The target was a DUF302 domain-containing protein from Caldilineaceae.

Target sequence: MDVASFIEETLLGLAGIPQIVDSMVNVEGPVADGFGFVDDALYLRFYFNERTGTTAFALIQSDERVWGIDCDNRRGWHLHPVDAAQRHEPSDPKTIGEIMGLIAAALEAIVSSAS

Starting nanobody, numbered sequentially along the chain: QVQLQESGGGLVQAGGSLRLSCAASGQTSSIYFMGWFRQAPGKEREFVALISWSSGSTYYADSVQGRFTISRDNAETTVYLQMNSLKPEDTAVYYCAAKALTGSGVLRLRTYWGQGTQVTVSS

All structures and binding outcomes here were predicted by computation, not measured.

## Round 1: Phe33Leu/Ser52Asp

The binder's Phe33, in CDR1, packed on Leu11 and Leu12 of a target helix, while Ser52, in CDR2, grazed the target's Glu8. The Phe33Leu/Ser52Asp change was predicted to hurt binding, and the starting design remained the parent. No reliable pose emerged. Leucine may have covered the helix less well, or aspartate may have repelled Glu8.

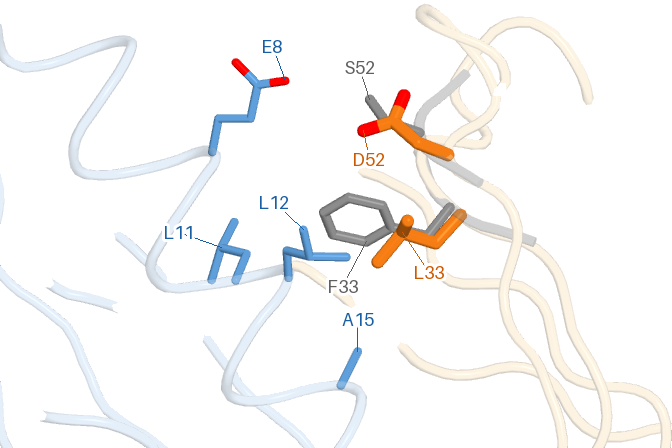
Phe33Leu/Ser52Asp by target Glu8, Leu11, Leu12 and Ala15, with old side chains gray, new ones orange and target residues blue. Only one of the repeated predictions is pictured each time, with dashes for its possible hydrogen bonds; the description keeps to bonds found in a majority of the models.

## Round 2: Phe33Leu/Ser55Asn/Leu107Pro

Phe33 lay on the target's Leu11 and Leu12, and Ser55 brushed Glu8. Leu107, in CDR3, packed on Leu11 and Val25 and formed a backbone hydrogen bond with Val25. Versus the parent, this variant was probably the weaker binder. Its placement was uncertain. Proline lacks an amide hydrogen and could have disrupted the backbone pairing, though it was not tested alone.

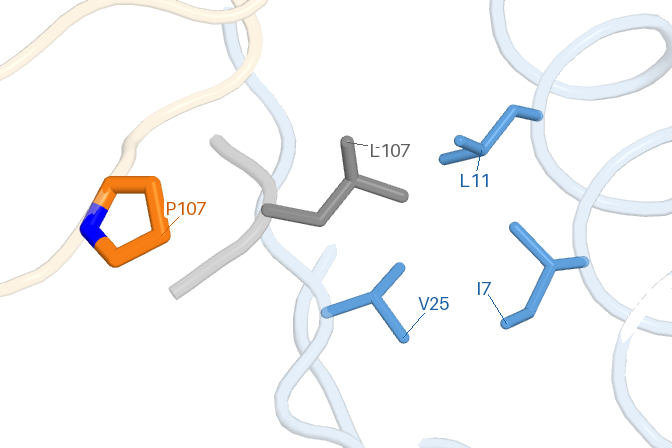
Leu107Pro, laid onto the parent's pose, near target Ile7, Leu11 and Val25.

## Round 3: Leu109Ile/Arg110Lys

In CDR3, Leu109 packed on the target's Leu11 and paired its backbone with Ser23, while Arg110 only skimmed Asp22. The computed verdict on Leu109Ile/Arg110Lys was a loss. The model found no dependable pose. Both replacements kept their chemical class, which suggested that side-chain shape mattered here.

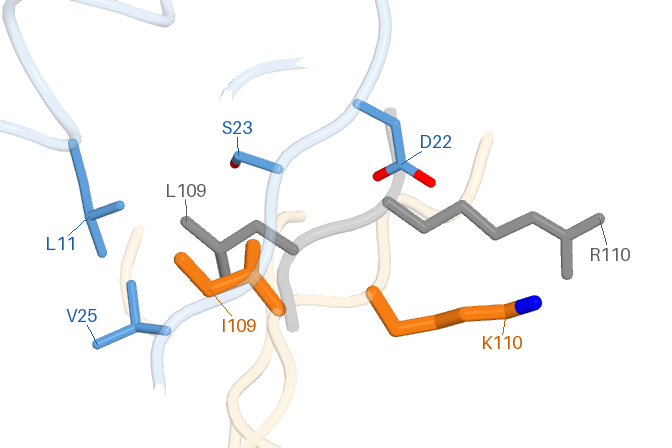
Leu109Ile/Arg110Lys beside target Leu11, Asp22, Ser23 and Val25.

## Round 4: Leu109Val

Leu109, which linked the target's helix at Leu11 to its strand at Ser23, was now replaced alone. With Leu109Val, predicted binding got worse. The complex had no well-defined arrangement. Valine is shorter and branches next to the backbone, so it probably could not reach the helix as well.

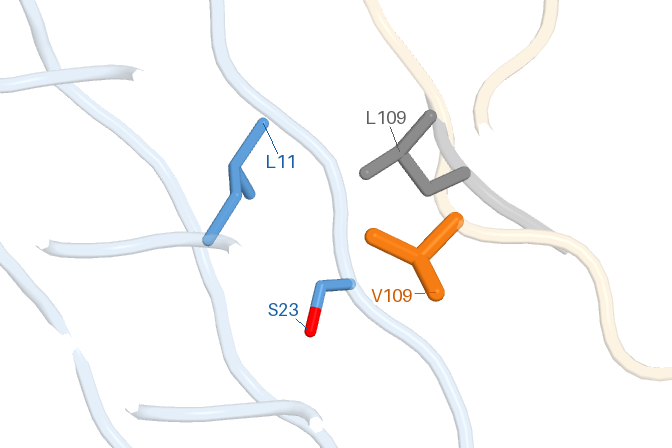
Leu109Val near target Leu11 and Ser23.

## Round 5: Ser55Thr/Val106Pro

Ser55 made slight contact with the target's Glu8, and Val106, in CDR3, packed on Met24. The change was predicted to help binding greatly, and the variant became the parent. Thr55 still only grazed Glu8, and Pro106 lightly touched Val25, so the contacts did not explain the gain. Proline may have stiffened the loop in a useful shape, but neither replacement was isolated.

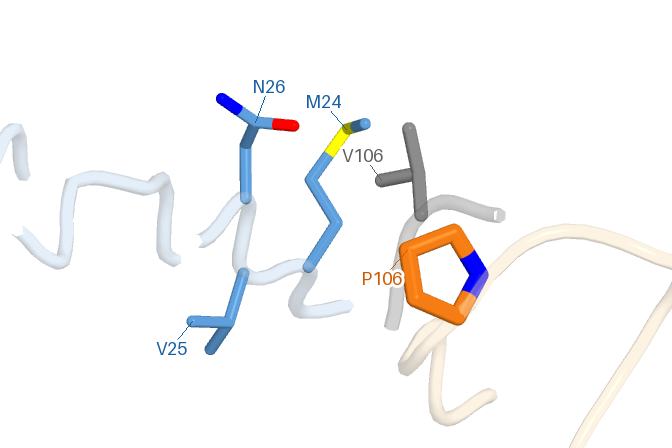
Val106Pro beside target Met24, Val25 and Asn26.

## Round 6: Thr111Ala

Thr111, in CDR3, packed on the target's Val21 and hydrogen-bonded to its backbone through both main chain and side chain. Versus the parent, the Thr111Ala variant was probably the stronger binder, and it was carried forward. Alanine kept the packing and the main-chain bond. Elsewhere, Arg110 gained a salt bridge with Asp22, and framework Trp113 packed on Pro18. The hydroxyl seemed dispensable, and a smaller residue may have let the neighbours settle in this particular parent.

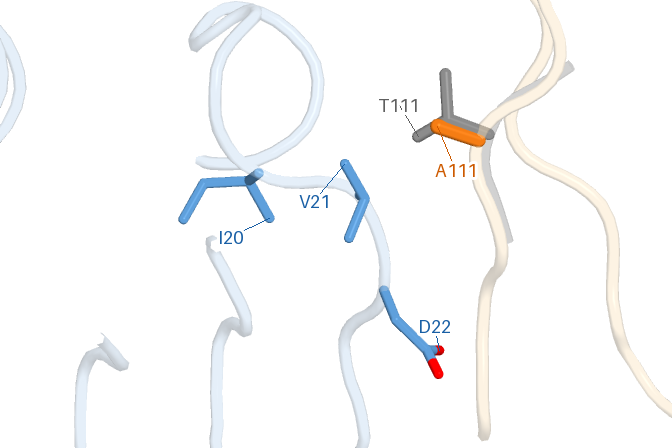
Thr111Ala next to target Ile20, Val21 and Asp22.

## Round 7: Tyr32Phe

Tyr32, in CDR1, had only a glancing contact with the target's Glu8. The computed verdict on Tyr32Phe was a large loss, and the parent stood. Phe32 held no consistent contact with the target. Since only a hydroxyl had been removed, a polar interaction with Glu8 probably mattered more than the light contact suggested.

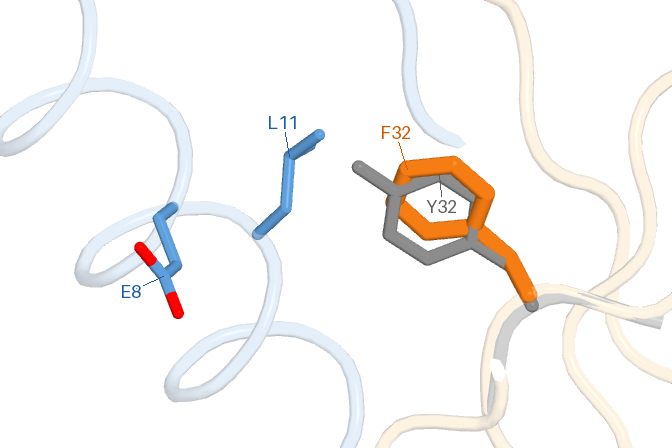
Tyr32Phe near target Glu8 and Leu11.

## Round 8: Tyr32Ala/Ala111Val

Tyr32 sat at the edge of the target's Glu8, and Ala111 packed and paired with Val21. With Tyr32Ala/Ala111Val, predicted binding got much worse. No trustworthy pose was found. Losing the tyrosine hydroxyl could have been enough, given round 7, so valine's share remained unknown.

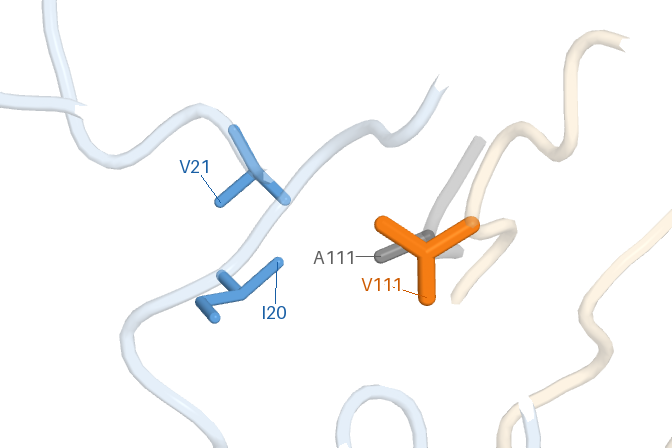
Ala111Val beside target Ile20 and Val21.

## Round 9: Tyr59Pro/Leu109Phe/Arg110Glu

Tyr59, in CDR2, packed on the target's Leu12, Leu109 engaged Leu11 and Ser23, and Arg110 formed a salt bridge with Asp22. The change was predicted to hurt binding severely.

Pro59 and Phe109 kept their predecessors' contacts, but Glu110 put a negative charge beside Asp22, a likely source of repulsion. The binder's Ser52, Ser54 and Thr55 gained hydrogen bonds to Glu8, while Arg45, Leu107 and Ala111 lost their packing on Pro18, Leu11 and Val21, respectively. The new bonds apparently did not compensate.

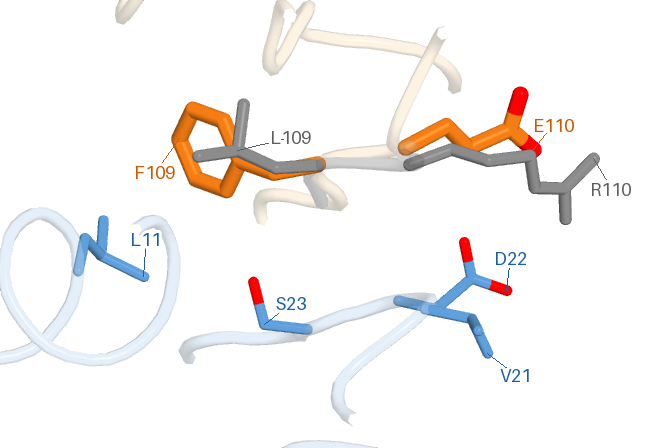
Leu109Phe/Arg110Glu with target Leu11, Val21, Asp22 and Ser23.

## Round 10: Tyr32Leu/Arg108Ile/Leu109Arg

Tyr32 brushed the target's Glu8, and Leu109 contacted Leu11 and Ser23. Arg108, in CDR3, packed on Asp22 and Met24 and made a salt bridge with Asp22. Versus the parent, this variant was probably a far weaker binder. It could not be placed with confidence. Losing the hydroxyl, losing the salt bridge and putting a charge against Leu11 were all plausible causes.

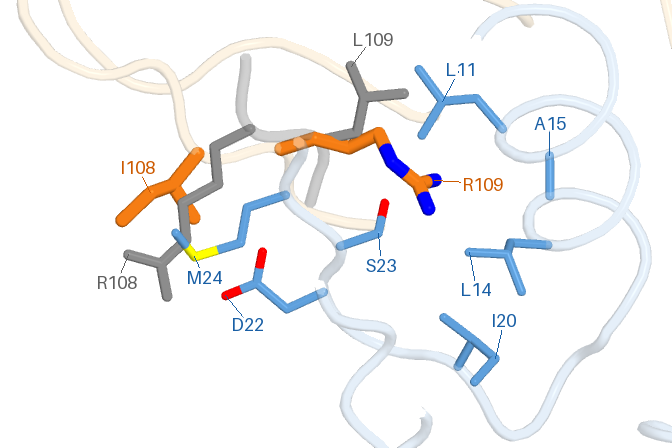
Arg108Ile/Leu109Arg, laid onto the parent's pose, near target Leu11, Ala15, Asp22, Ser23 and Met24.

## Round 11: Leu50Ile

Leu50, in CDR2, rested on Leu12 and Ala15 of the target helix. The computed verdict on Leu50Ile was a loss. Ile50 kept Ala15 but no longer packed on Leu12. Moving the branch toward the backbone probably spoiled the fit, although the side chain was just as large.

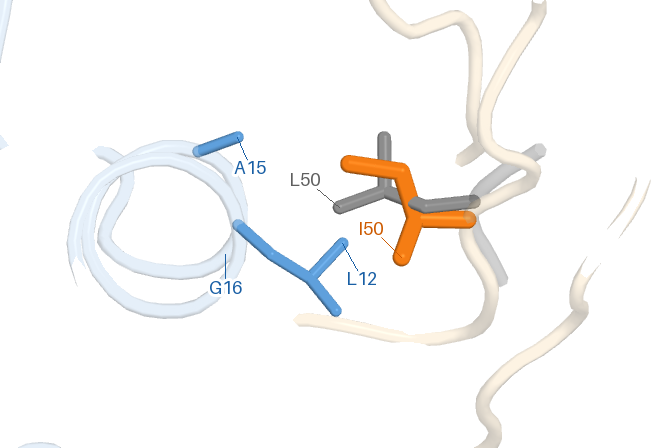
Leu50Ile against target Leu12, Ala15 and Gly16.

## Round 12: Leu50Phe/Lys99Val/Arg110His

Leu50 covered the target's Leu12 and Ala15. Lys99, in CDR3, packed on Ala15 and hydrogen-bonded to the Ile20 backbone, and Arg110 paired with Asp22. With these replacements, predicted binding got much worse. The pose was unresolved. Valine cannot make lysine's side-chain hydrogen bond, histidine is mostly uncharged, and phenylalanine may have crowded the helix.

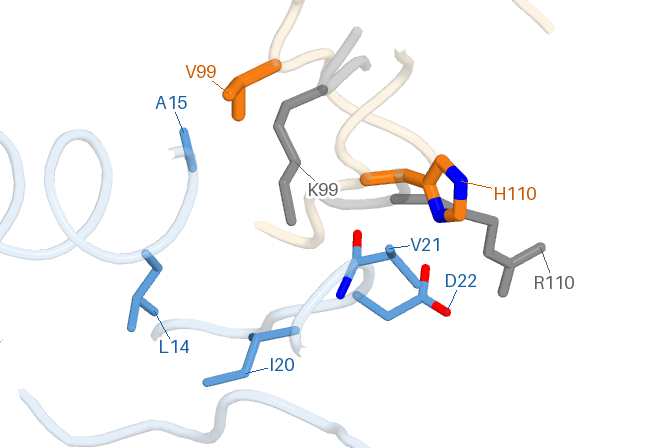
Lys99Val/Arg110His near target Ala15, Ile20, Val21 and Asp22.

## Round 13: Leu109Ser

Leu109 lay against the target's Leu11, with its backbone bonded to Ser23. The Leu109Ser change was predicted to hurt binding greatly. No convincing complex formed in the model. Serine could in principle keep the backbone bond, so the result pointed to a need for a substantial nonpolar side chain.

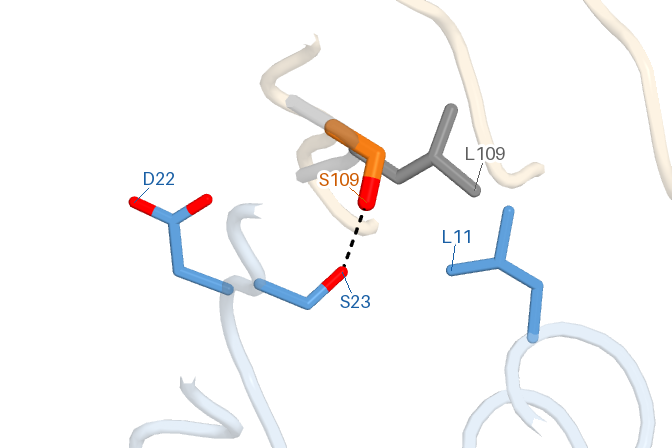
Leu109Ser by target Leu11, Asp22 and Ser23.

## Round 14: Leu50Arg/Leu107Phe/Leu109Met

Leu50 packed on the target's Leu12 and Ala15. Leu107 and Leu109 both touched Leu11, and their backbones paired with Val25 and Ser23, respectively. Versus the parent, this variant was probably a much weaker binder. Its position was poorly defined. Arginine on a nonpolar helix face was a plausible cause, but the other replacements could not be judged separately.

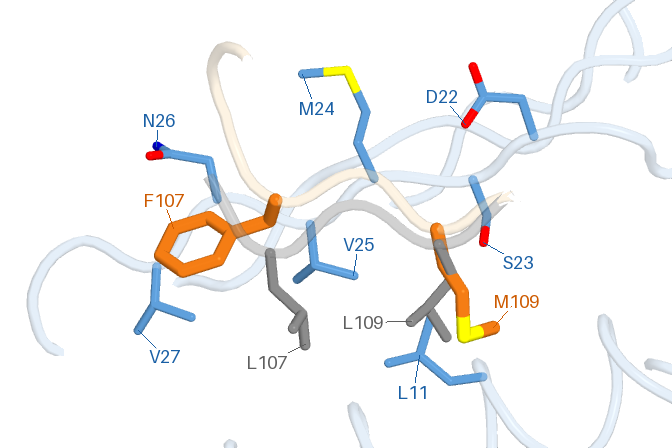
Leu107Phe/Leu109Met, laid onto the parent's pose, along target Leu11, Ser23, Met24 and Val25.

## Round 15: Phe33Pro/Leu109Tyr

Phe33 spanned the target's Leu11, Leu12 and Ala15, and Leu109 met Leu11 and Ser23. The computed verdict on Phe33Pro/Leu109Tyr was a large loss. No pose was credible. Proline removed a broad aromatic surface, and tyrosine may have brought too much bulk or polarity between helix and strand.

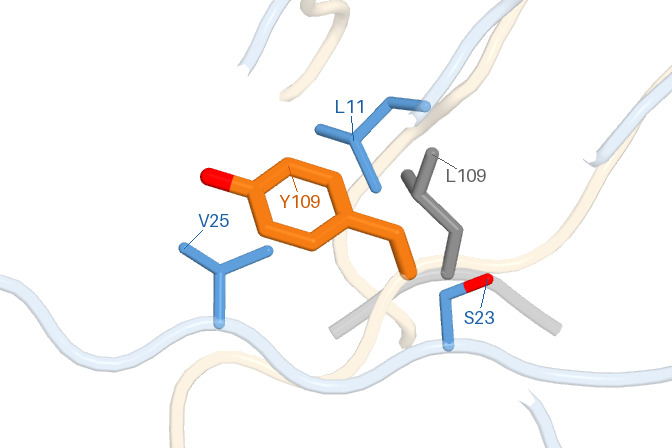
Leu109Tyr near target Leu11, Ser23 and Val25.

## Round 16: Leu109Ile/Arg110Lys/Ala111Thr

These consecutive CDR3 residues followed the target strand: Leu109 at Ser23 and the nearby Leu11, Arg110 at Asp22, and Ala111 at Val21. With all three replaced, predicted binding got much worse, and the parent was again retained. The model gave no firm pose. Leu109Ile/Arg110Lys had also lost in round 3, making that pair the likelier cause.

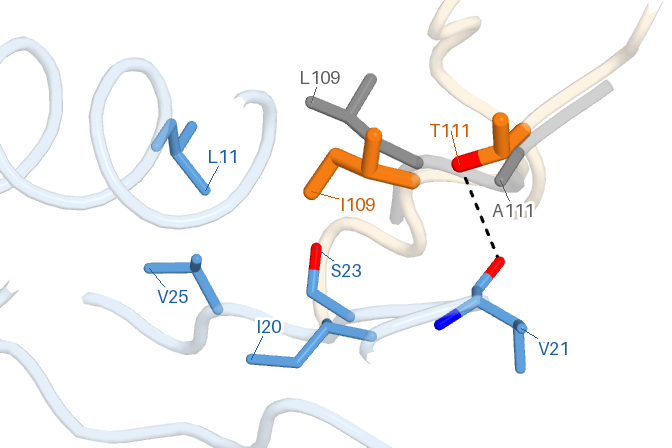
Leu109Ile/Ala111Thr with target Leu11, Val21 and Ser23.

## Round 17: Ser52Lys/Trp53Leu/Leu109Met

Ser52 grazed the target's Glu8, its CDR2 neighbour Trp53 had no lasting target contact, and Leu109 engaged Leu11 and Ser23. The change was predicted to help binding, and the variant became the parent.

Lys52 formed a salt bridge with Glu8, while Leu53 stayed out of steady contact. Met109 kept the Ser23 bond and packed on Leu11, Leu14 and Ala15. The binder's Leu101 gained packing on Leu11, and Lys99 moved its backbone-directed hydrogen bond from Ile20 to Ala15. Leu107 lost its packing on Leu11, as did Arg108 on Met24.

Charge pairing and methionine's flexible reach were both plausible contributors. Neither was isolated, and Met109 had also appeared in the losing variant of round 14.

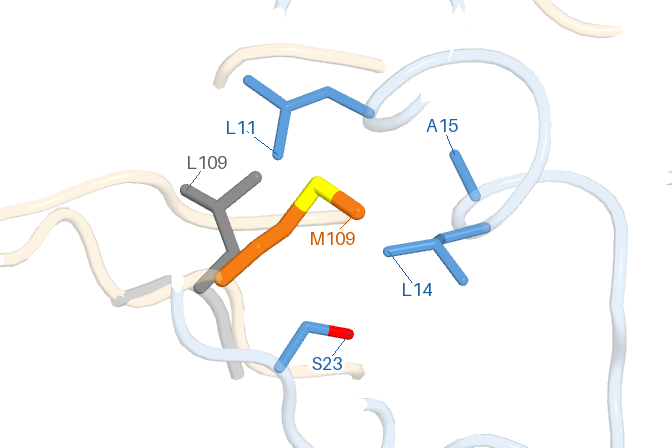
Leu109Met among target Leu11, Leu14, Ala15 and Ser23.

## Round 18: Ala111Thr

Ala111 packed on the target's Val21 and paired with its backbone. Versus the parent, the Ala111Thr variant was probably an equally good binder, and alanine was retained. Threonine kept those contacts and restored its side-chain hydrogen bond to the Val21 backbone, without evident benefit. Alanine's advantage in round 6 thus seemed to depend on the surrounding sequence.

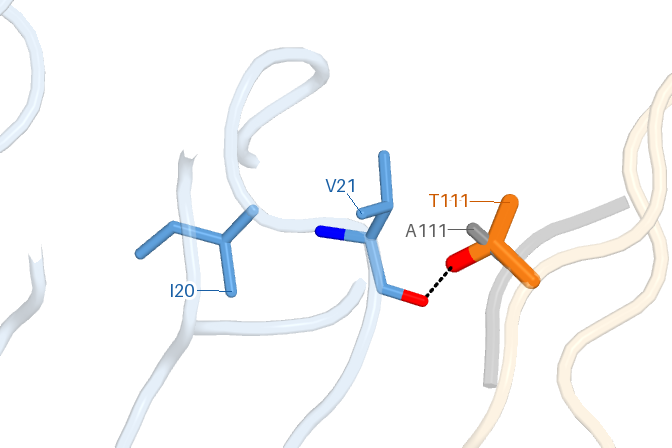
Ala111Thr beside target Ile20 and Val21.

## What the predictions favored

The best design came from round 17 and carried Ser52Lys/Trp53Leu/Ser55Thr/Val106Pro/Leu109Met/Thr111Ala. It was predicted to bind far better than the start, with a confidently modelled interface.

Final sequence: QVQLQESGGGLVQAGGSLRLSCAASGQTSSIYFMGWFRQAPGKEREFVALIKLSTGSTYYADSVQGRFTISRDNAETTVYLQMNSLKPEDTAVYYCAAKALTGSGPLRMRAYWGQGTQVTVSS

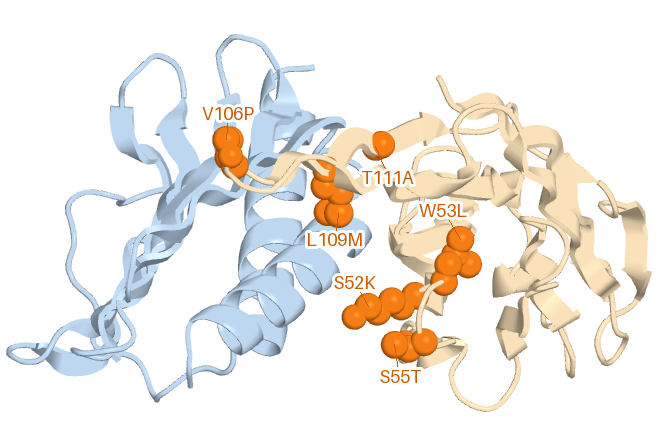
The final complex, with the target pale blue, the binder pale orange and side chains that differ from the start as orange spheres.

The predictions favored a CDR3 that paired with the target strand, with the backbones of Leu107, Met109 and Ala111 bonded to Val25, Ser23 and Val21. Pro106 rested on Met24 and Asn26. Position 109 suited a long, flexible nonpolar side chain, leucine or methionine, reaching the helix. Position 111 accepted alanine or threonine.

The helix face at Leu11, Leu12 and Ala15 favored nonpolar cover from the binder's Phe33, Leu50, Tyr59 and Leu101, with Lys99 both packing on Ala15 and bonding to its backbone. Framework Phe37, Arg45, Phe47 and Trp113 covered the target's Gly16 and Pro18, and Glu44 touched its Glu108, though none of these was varied.

The acidic target residues favored complementary partners: Lys52 and a hydrogen bond from Tyr32 at Glu8, and Arg108 at Asp22, with Arg110 alongside.

The clearest things to avoid, each predicted to weaken binding on its own, were removing the Tyr32 hydroxyl, shortening position 109 to valine or serine, and putting isoleucine at 50. Combined replacements also argued, less directly, against acids facing Glu8 or Asp22, charges on the nonpolar helix face, a smaller residue at 33, and proline at 107.